# Side-chain substitutions in a minibinder against D-sedoheptulose 7-phosphate isomerase

The target was D-sedoheptulose 7-phosphate isomerase from Actinomycetota: MHPHLSRLASALSAVDASTPTISVWGRKLAAVLSGGGRLLVCGNGGSAAEAQHLTAELVGRYRDDRRPYAAIPLHGDTSSLTAIANDYGAEEVYARQVRAHGRPGDVLLCLSTSGSSPNVLAAAFAARQCGVTTWALTGPAPNPLAGICDDALPVPARDTCTVQEVHLAVIHMLCESVEEVLR

The starting binder was a 69-residue miniprotein: MSRRERRRRRRRRYRKKILREMLEVFEKAYKKMKKQVEEQGDGENSEQVKEYLQDFKKFIDRIKEKLKQ

Backbone model:
Amino acid sequence: MHPHLSRLASALSAVDASTPTISVWGRKLAAVLSGGGRLLVCGNGGSAAEAQHLTAELVGRYRDDRRPYAAIPLHGDTSSLTAIANDYGAEEVYARQVRAHGRPGDVLLCLSTSGSSPNVLAAAFAARQCGVTTWALTGPAPNPLAGICDDALPVPARDTCTVQEVHLAVIHMLCESVEEVLR
Amino acid sequence: MSRRERRRRRRRRYRKKILREMLEVFEKAYKKMKKQVEEQGDGENSEQVKEYLQDFKKFIDRIKEKLKQ
Repeated sequence: MHPHLSRLASALSAVDASTPTISVWGRKLAAVLSGGGRLLVCGNGGSAAEAQHLTAELVGRYRDDRRPYAAIPLHGDTSSLTAIANDYGAEEVYARQVRAHGRPGDVLLCLSTSGSSPNVLAAAFAARQCGVTTWALTGPAPNPLAGICDDALPVPARDTCTVQEVHLAVIHMLCESVEEVLR
Repeated sequence: MSRRERRRRRRRRYRKKILREMLEVFEKAYKKMKKQVEEQGDGENSEQVKEYLQDFKKFIDRIKEKLKQ
């Protein structure tokens, strides 16, 4: 087996115990979305790509045809990103958008392989101030995001790519859980 | 004091309030994470997690510097 595939298989086995967390998140997210709330998602680089993958599954669909649900990838408005970075600093690019868009009862999902990304940490803090529920997909625990978010799913893998591959699997499992409830 | 000067003062106070609140939350999280890292000892991911702890400390220190300004 290619070493990359071996690392991924081991990481997937290590997170199998976290499936109850995904089920709980799916039920809660389904209630939020069906009640008119929204999901905000943020991350950097490959985790930004995953953030928009998740929001596309909700605004579009995962498997079954259904009405769209409100989900916003915070990196998607590049005009906001550059303006906020220039005027308020790089750490504020997601946090300021959380303050603008987040409403009590909404959910912010934070994706960070290190759990220590400053712009993601600032977003989680801003969400806390706004009454927005915070969840984190991270790499190994302990990490700062796991310590400040309402809940977290740490992936115990050293390799950033492996962590992100597991995060994508979790994203699809979350979509499945949401659709099961909304059926 | 002019209208412009009053606006600048309000913005500075608001920004500092946010930074102080952020610092309070992050320092608590840092202390908790540091204790957990010490209790875990040397494991498979321990060097990586220790680097993340150092990165978090650097971020906290930047917040403290902004408060001094």

The binder's two helices lay across a nonpolar target patch formed by Leu121, Phe125, Pro144 and Ile148. Target Glu91 flanked it on one side, and loops bearing Pro140, Pro142 and Arg158 on the other. All structures and binding effects here are a model's informed estimates, not measurements.

## 1. Phe26Tyr and Arg62Lys

Binder Phe26 packed against target Leu121, Phe125 and Ile148, while Arg62 formed a salt bridge with target Glu91. With both substitutions, predicted affinity fell sharply. Tyr26 kept the packing and hydrogen-bonded to the Leu121 backbone, but Lys62 made no lasting contact. Either burying a hydroxyl or losing the bridge could have been responsible.

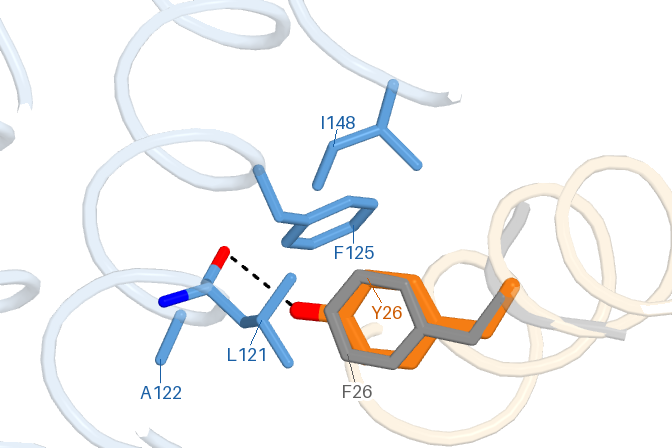
Phe26Tyr beside Leu121, Phe125 and Ile148, with the old side chain gray, the new one orange and target residues blue. Only one of the repeated predictions is pictured each time, with dashes for its possible hydrogen bonds; the text follows the consensus of the predictions, so the two can differ.

## 2. Arg11Ala and Phe59Tyr

Arg11 had no stable target contact, and Phe59 rested on target Glu91, Pro118 and Leu121. The pair was a predicted gain for binding and was carried forward. Ala11 remained uninvolved and Tyr59 kept the same partners, so the contacts did not explain the improvement.

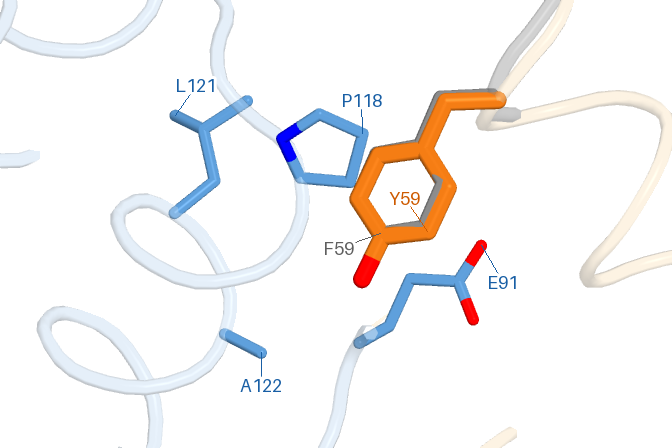
Phe59Tyr beside Glu91, Pro118 and Leu121.

## 3. Ile18Lys and Met22Phe

Ile18 grazed target Arg99, Phe125 and Gln129, while Met22 lay against Ala122 and Phe125. This mutant was expected to bind far worse than the best design so far. It could not be placed reliably on the target. A rigid ring may not fit where methionine did, or lysine may have been repelled by Arg99.

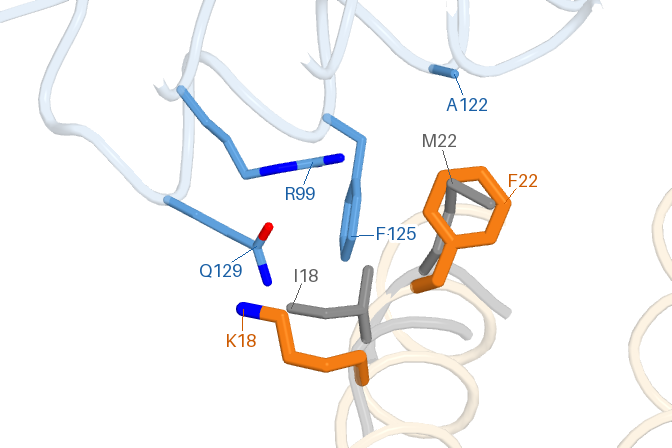
Ile18Lys and Met22Phe near Arg99, Ala122, Phe125 and Gln129.

## 4. Val37Ala and Phe56Ser

Val37 brushed target Pro142, and Phe56 spanned Leu121 and Pro144. The mutant's computed affinity was much lower. Ala37 still brushed Pro142, but Ser56 reached only Pro144. New contacts elsewhere apparently could not compensate for uncovering nonpolar Leu121.

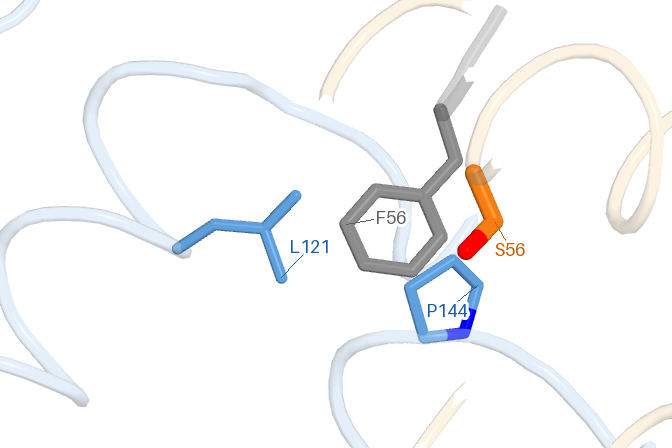
Phe56Ser beside Leu121 and Pro144.

## 5. Ala29Ile and Gln48Ile

Ala29 scarcely reached target Ile148, while Gln48 lay on Arg158 and hydrogen-bonded to its backbone. The model judged this an improved binder, and both substitutions were retained. Ile29 packed against Pro144, Gly147 and Ile148. Ile48 stayed on Arg158 without the hydrogen bond, and binder Asn45 now bonded to the Pro156 and Arg158 backbones. Added nonpolar packing or the better-anchored loop may have helped.

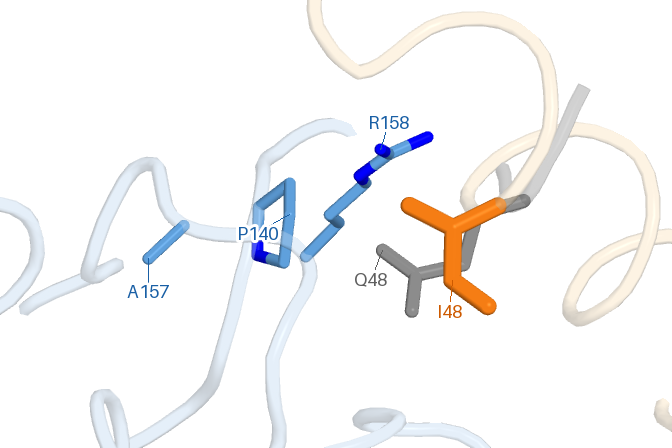
Gln48Ile near Pro140, Ala157 and Arg158.

## 6. Val49Leu and Tyr52Asn

Val49 touched target Pro140 and Pro142, and Tyr52 leaned on Ser114. Introducing these substitutions left predicted binding essentially intact, and neither was kept. Leu49 preserved the proline contacts and Asn52 hydrogen-bonded to the Ser114 backbone, perhaps offsetting the loss of binder Asn45's hydrogen bonds.

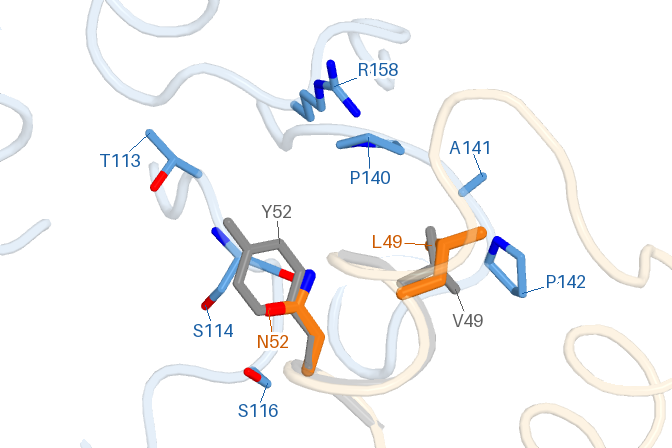
Val49Leu and Tyr52Asn near Ser114, Pro140 and Pro142.

## 7. Glu21Pro and Phe56Ile

Glu21 hydrogen-bonded to target Gln129, and Phe56 covered Leu121 and Pro144. When both were replaced, modelled affinity dropped. Pro21 packed on Phe125, while Ile56, like serine, missed Leu121. Position 56 seemed to need reach as well as hydrophobicity, although proline may also have distorted the first helix.

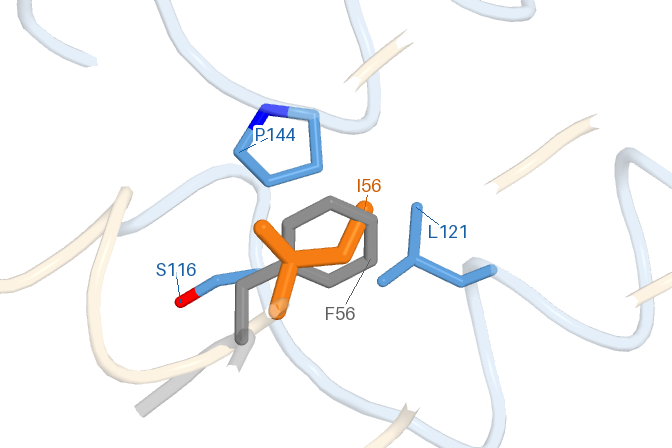
Phe56Ile beside Leu121 and Pro144.

## 8. Gln36His and Asn45Phe

Gln36 rested on target Pro142, while Asn45, in the binder's loop, touched Pro140 and bonded to the Pro156 and Arg158 backbones. The pair made little difference to predicted binding and was set aside. His36 stayed on Pro142, and Phe45 spread over Pro140, Pro156, Ala157 and Arg158, apparently trading hydrogen bonds for comparable packing.

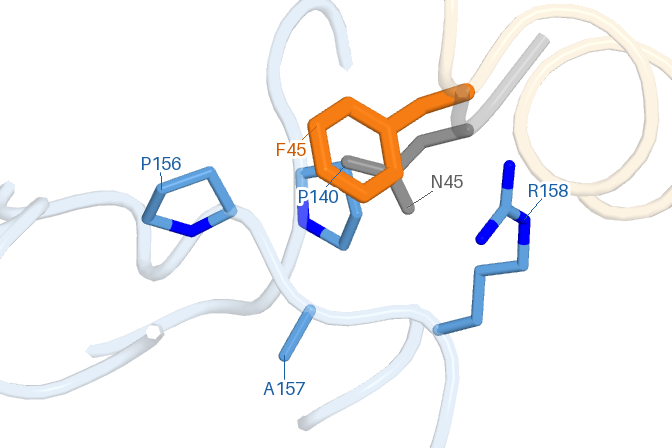
Asn45Phe near Pro140, Pro156, Ala157 and Arg158.

## 9. Val49Ala and Tyr59Arg

Val49 sat against target Pro140 and Pro142, and Tyr59 against Glu91, Pro118 and Leu121. The binder bearing these substitutions was expected to hold far more weakly than the best design so far. Ala49 lost Pro140. Arg59 gained a salt bridge to Glu91 and a hydrogen bond to the Pro118 backbone, but left Leu121. The lost nonpolar packing probably outweighed these polar gains.

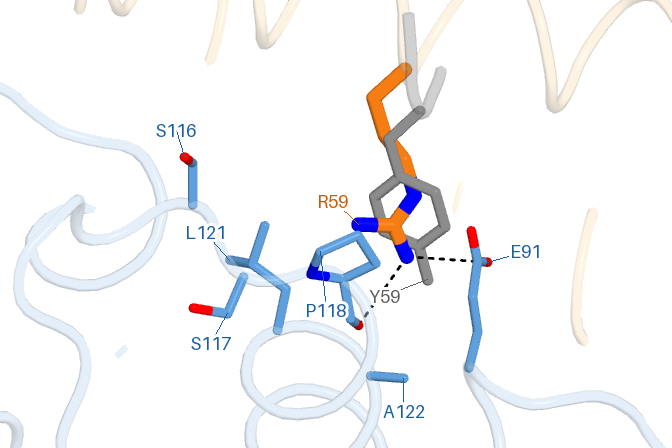
Tyr59Arg near Glu91, Pro118 and Leu121.

## 10. Glu21Asn and Val37Leu

Glu21 bonded to target Gln129, and Val37 now packed on Pro142. The mutant's computed affinity was about the same, so it was not adopted. Leu37 kept the proline contact, whereas Asn21 merely skimmed Phe125, suggesting that the Gln129 hydrogen bond was dispensable.

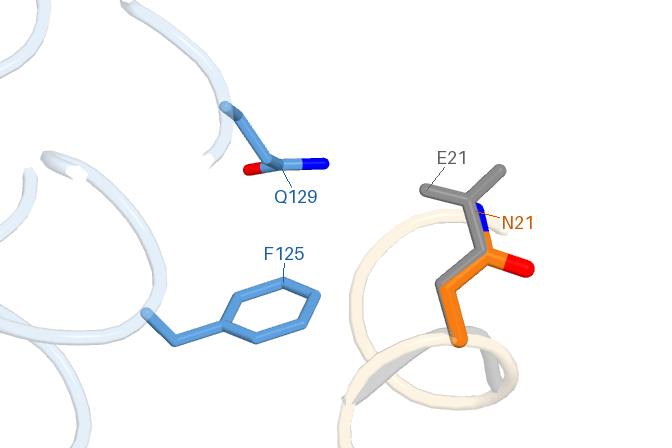
Glu21Asn near Phe125 and Gln129.

## 11. Val25Glu and Phe26Ala

Val25 packed on target Phe125, and Phe26 on Leu121 and Ile148. The predicted verdict was an impaired binder. Glu25 added a salt bridge to Arg128, but Ala26 touched only Phe125. Removing the ring plausibly left a hollow that the bridge could not pay for.

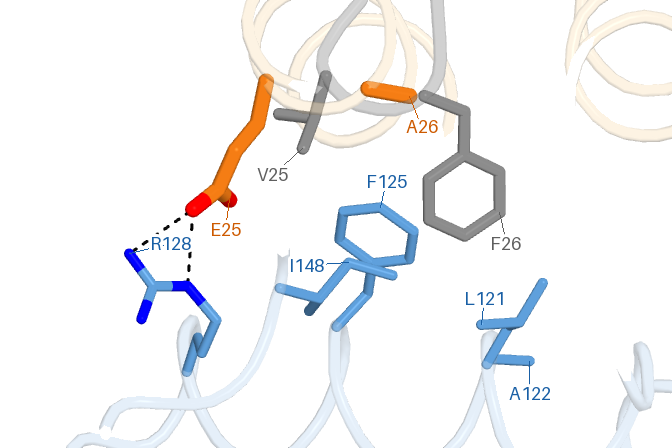
Val25Glu and Phe26Ala near Leu121, Phe125, Arg128 and Ile148.

## 12. Val25Asp and Phe26Tyr

The same binder residues, Val25 on target Phe125 and Phe26 on Leu121 and Ile148, were replaced differently. These substitutions lowered modelled binding. Asp25 paired with Arg128, while Tyr26 bonded to the Leu121 backbone but lost the ring's packing. Polar groups seemed poorly suited to this patch, even when they found partners.

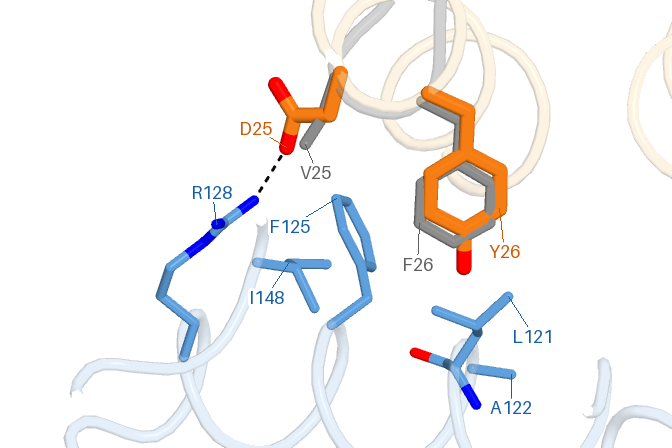
Val25Asp and Phe26Tyr near Leu121, Phe125, Arg128 and Ile148.

## 13. Tyr14Ala and Asn45Phe

Tyr14 made no persistent target contact, and Asn45 held target Pro140 and the Pro156 and Arg158 backbones. With both changed, predicted affinity held steady, and the best design so far stood. Ala14 was likewise uninvolved, and Phe45 again appeared to replace hydrogen bonding with packing.

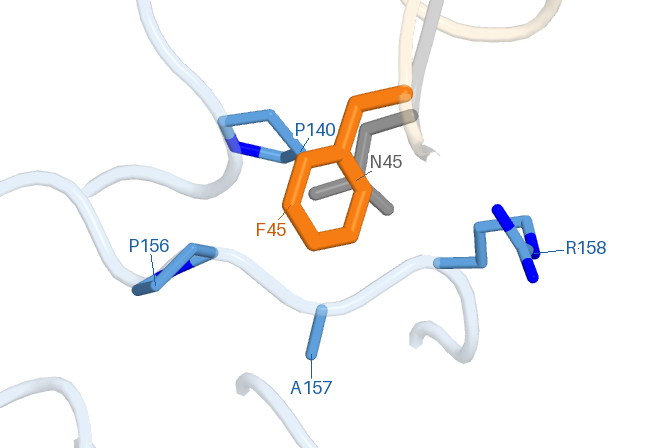
Asn45Phe beside Pro140, Pro156, Ala157 and Arg158.

## 14. Asp55Ser and Lys66Leu

Asp55 lightly touched target Ser116, and Lys66 formed a salt bridge with Glu91. The pair was a computed loss for binding. Ser55 kept its faint contact, while uncharged Leu66 hardly met Glu91, making the broken bridge the likelier cause.

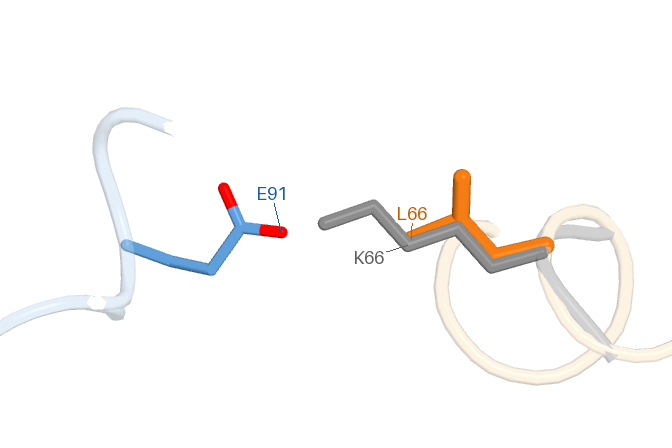
Lys66Leu beside Glu91.

## 15. Glu21Arg and Phe26His

Glu21 bonded to target Gln129, and Phe26 lay against Leu121 and Ile148. This mutant was predicted to bind much less well than the best design so far. No dependable binding mode emerged. Histidine's polar ring probably suited the nonpolar patch poorly, although the charge reversal at position 21 may have contributed.

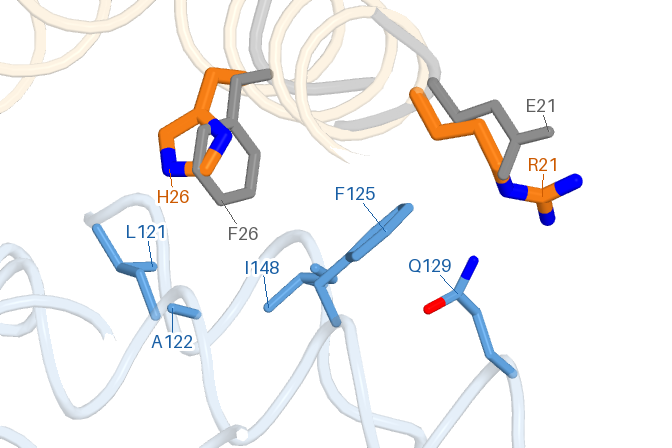
Glu21Arg and Phe26His, laid onto the earlier design's pose, near Leu121, Phe125, Gln129 and Ile148.

## 16. Ile29Ala and Asn45Phe

Ile29 packed on target Pro144, Gly147 and Ile148, while Asn45 engaged Pro140, Pro156 and Arg158. The mutant's expected affinity was roughly unchanged, and it was not kept. Ala29 only grazed Ile148, and Phe45 packed as before. Since other Phe45 mutants had also been neutral, Ile29 seemed inessential. This hinted, without isolating it, that Gln48Ile drove the earlier gain.

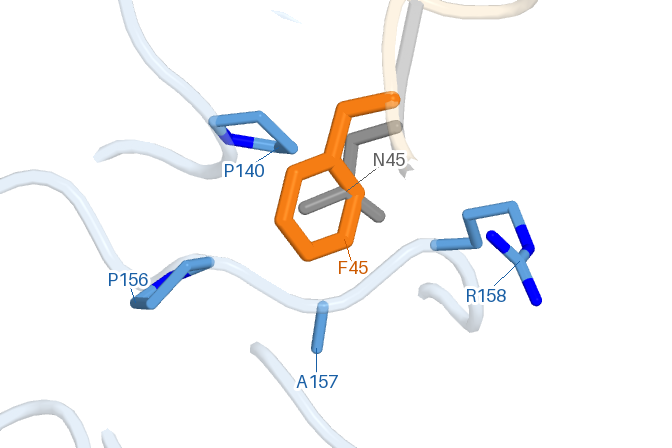
Asn45Phe against Pro140, Pro156, Ala157 and Arg158.

## What the target asked of a binder

The best design overall was mutant 5, which carried Arg11Ala, Ala29Ile, Gln48Ile and Phe59Tyr and was predicted to bind better than the starting design: MSRRERRRRRARRYRKKILREMLEVFEKIYKKMKKQVEEQGDGENSEIVKEYLQDFKKYIDRIKEKLKQ

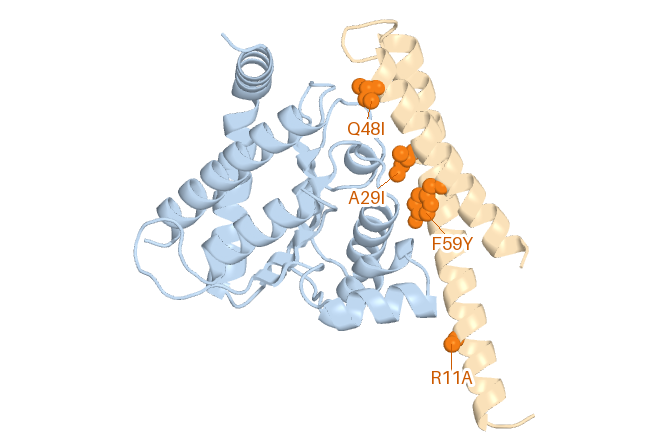
The final complex, with the target pale blue, the binder pale orange and the substituted side chains as orange spheres.

Because substitutions came in pairs, individual assignments remained inferences. The predictions favored aromatic cover over target Leu121, supplied by binder Phe26, Phe56 and Tyr59, with Met22 and Val25 against target Phe125. They also favored valine or leucine at binder position 49 against the target's prolines, Ile48 on target Arg158, and Arg62 and Lys66 opposite target Glu91. Binder positions 29, 36, 37, 45 and 52 appeared more tolerant.

The changes to avoid were smaller or more polar side chains at positions 26 and 56, arginine at 59, acids at 25 and loss of either Glu91 bridge. Lys18 with Phe22, and mutants carrying proline or arginine at 21, were also disfavored. New polar contacts did not rescue predicted binding when the aromatic cover was lost.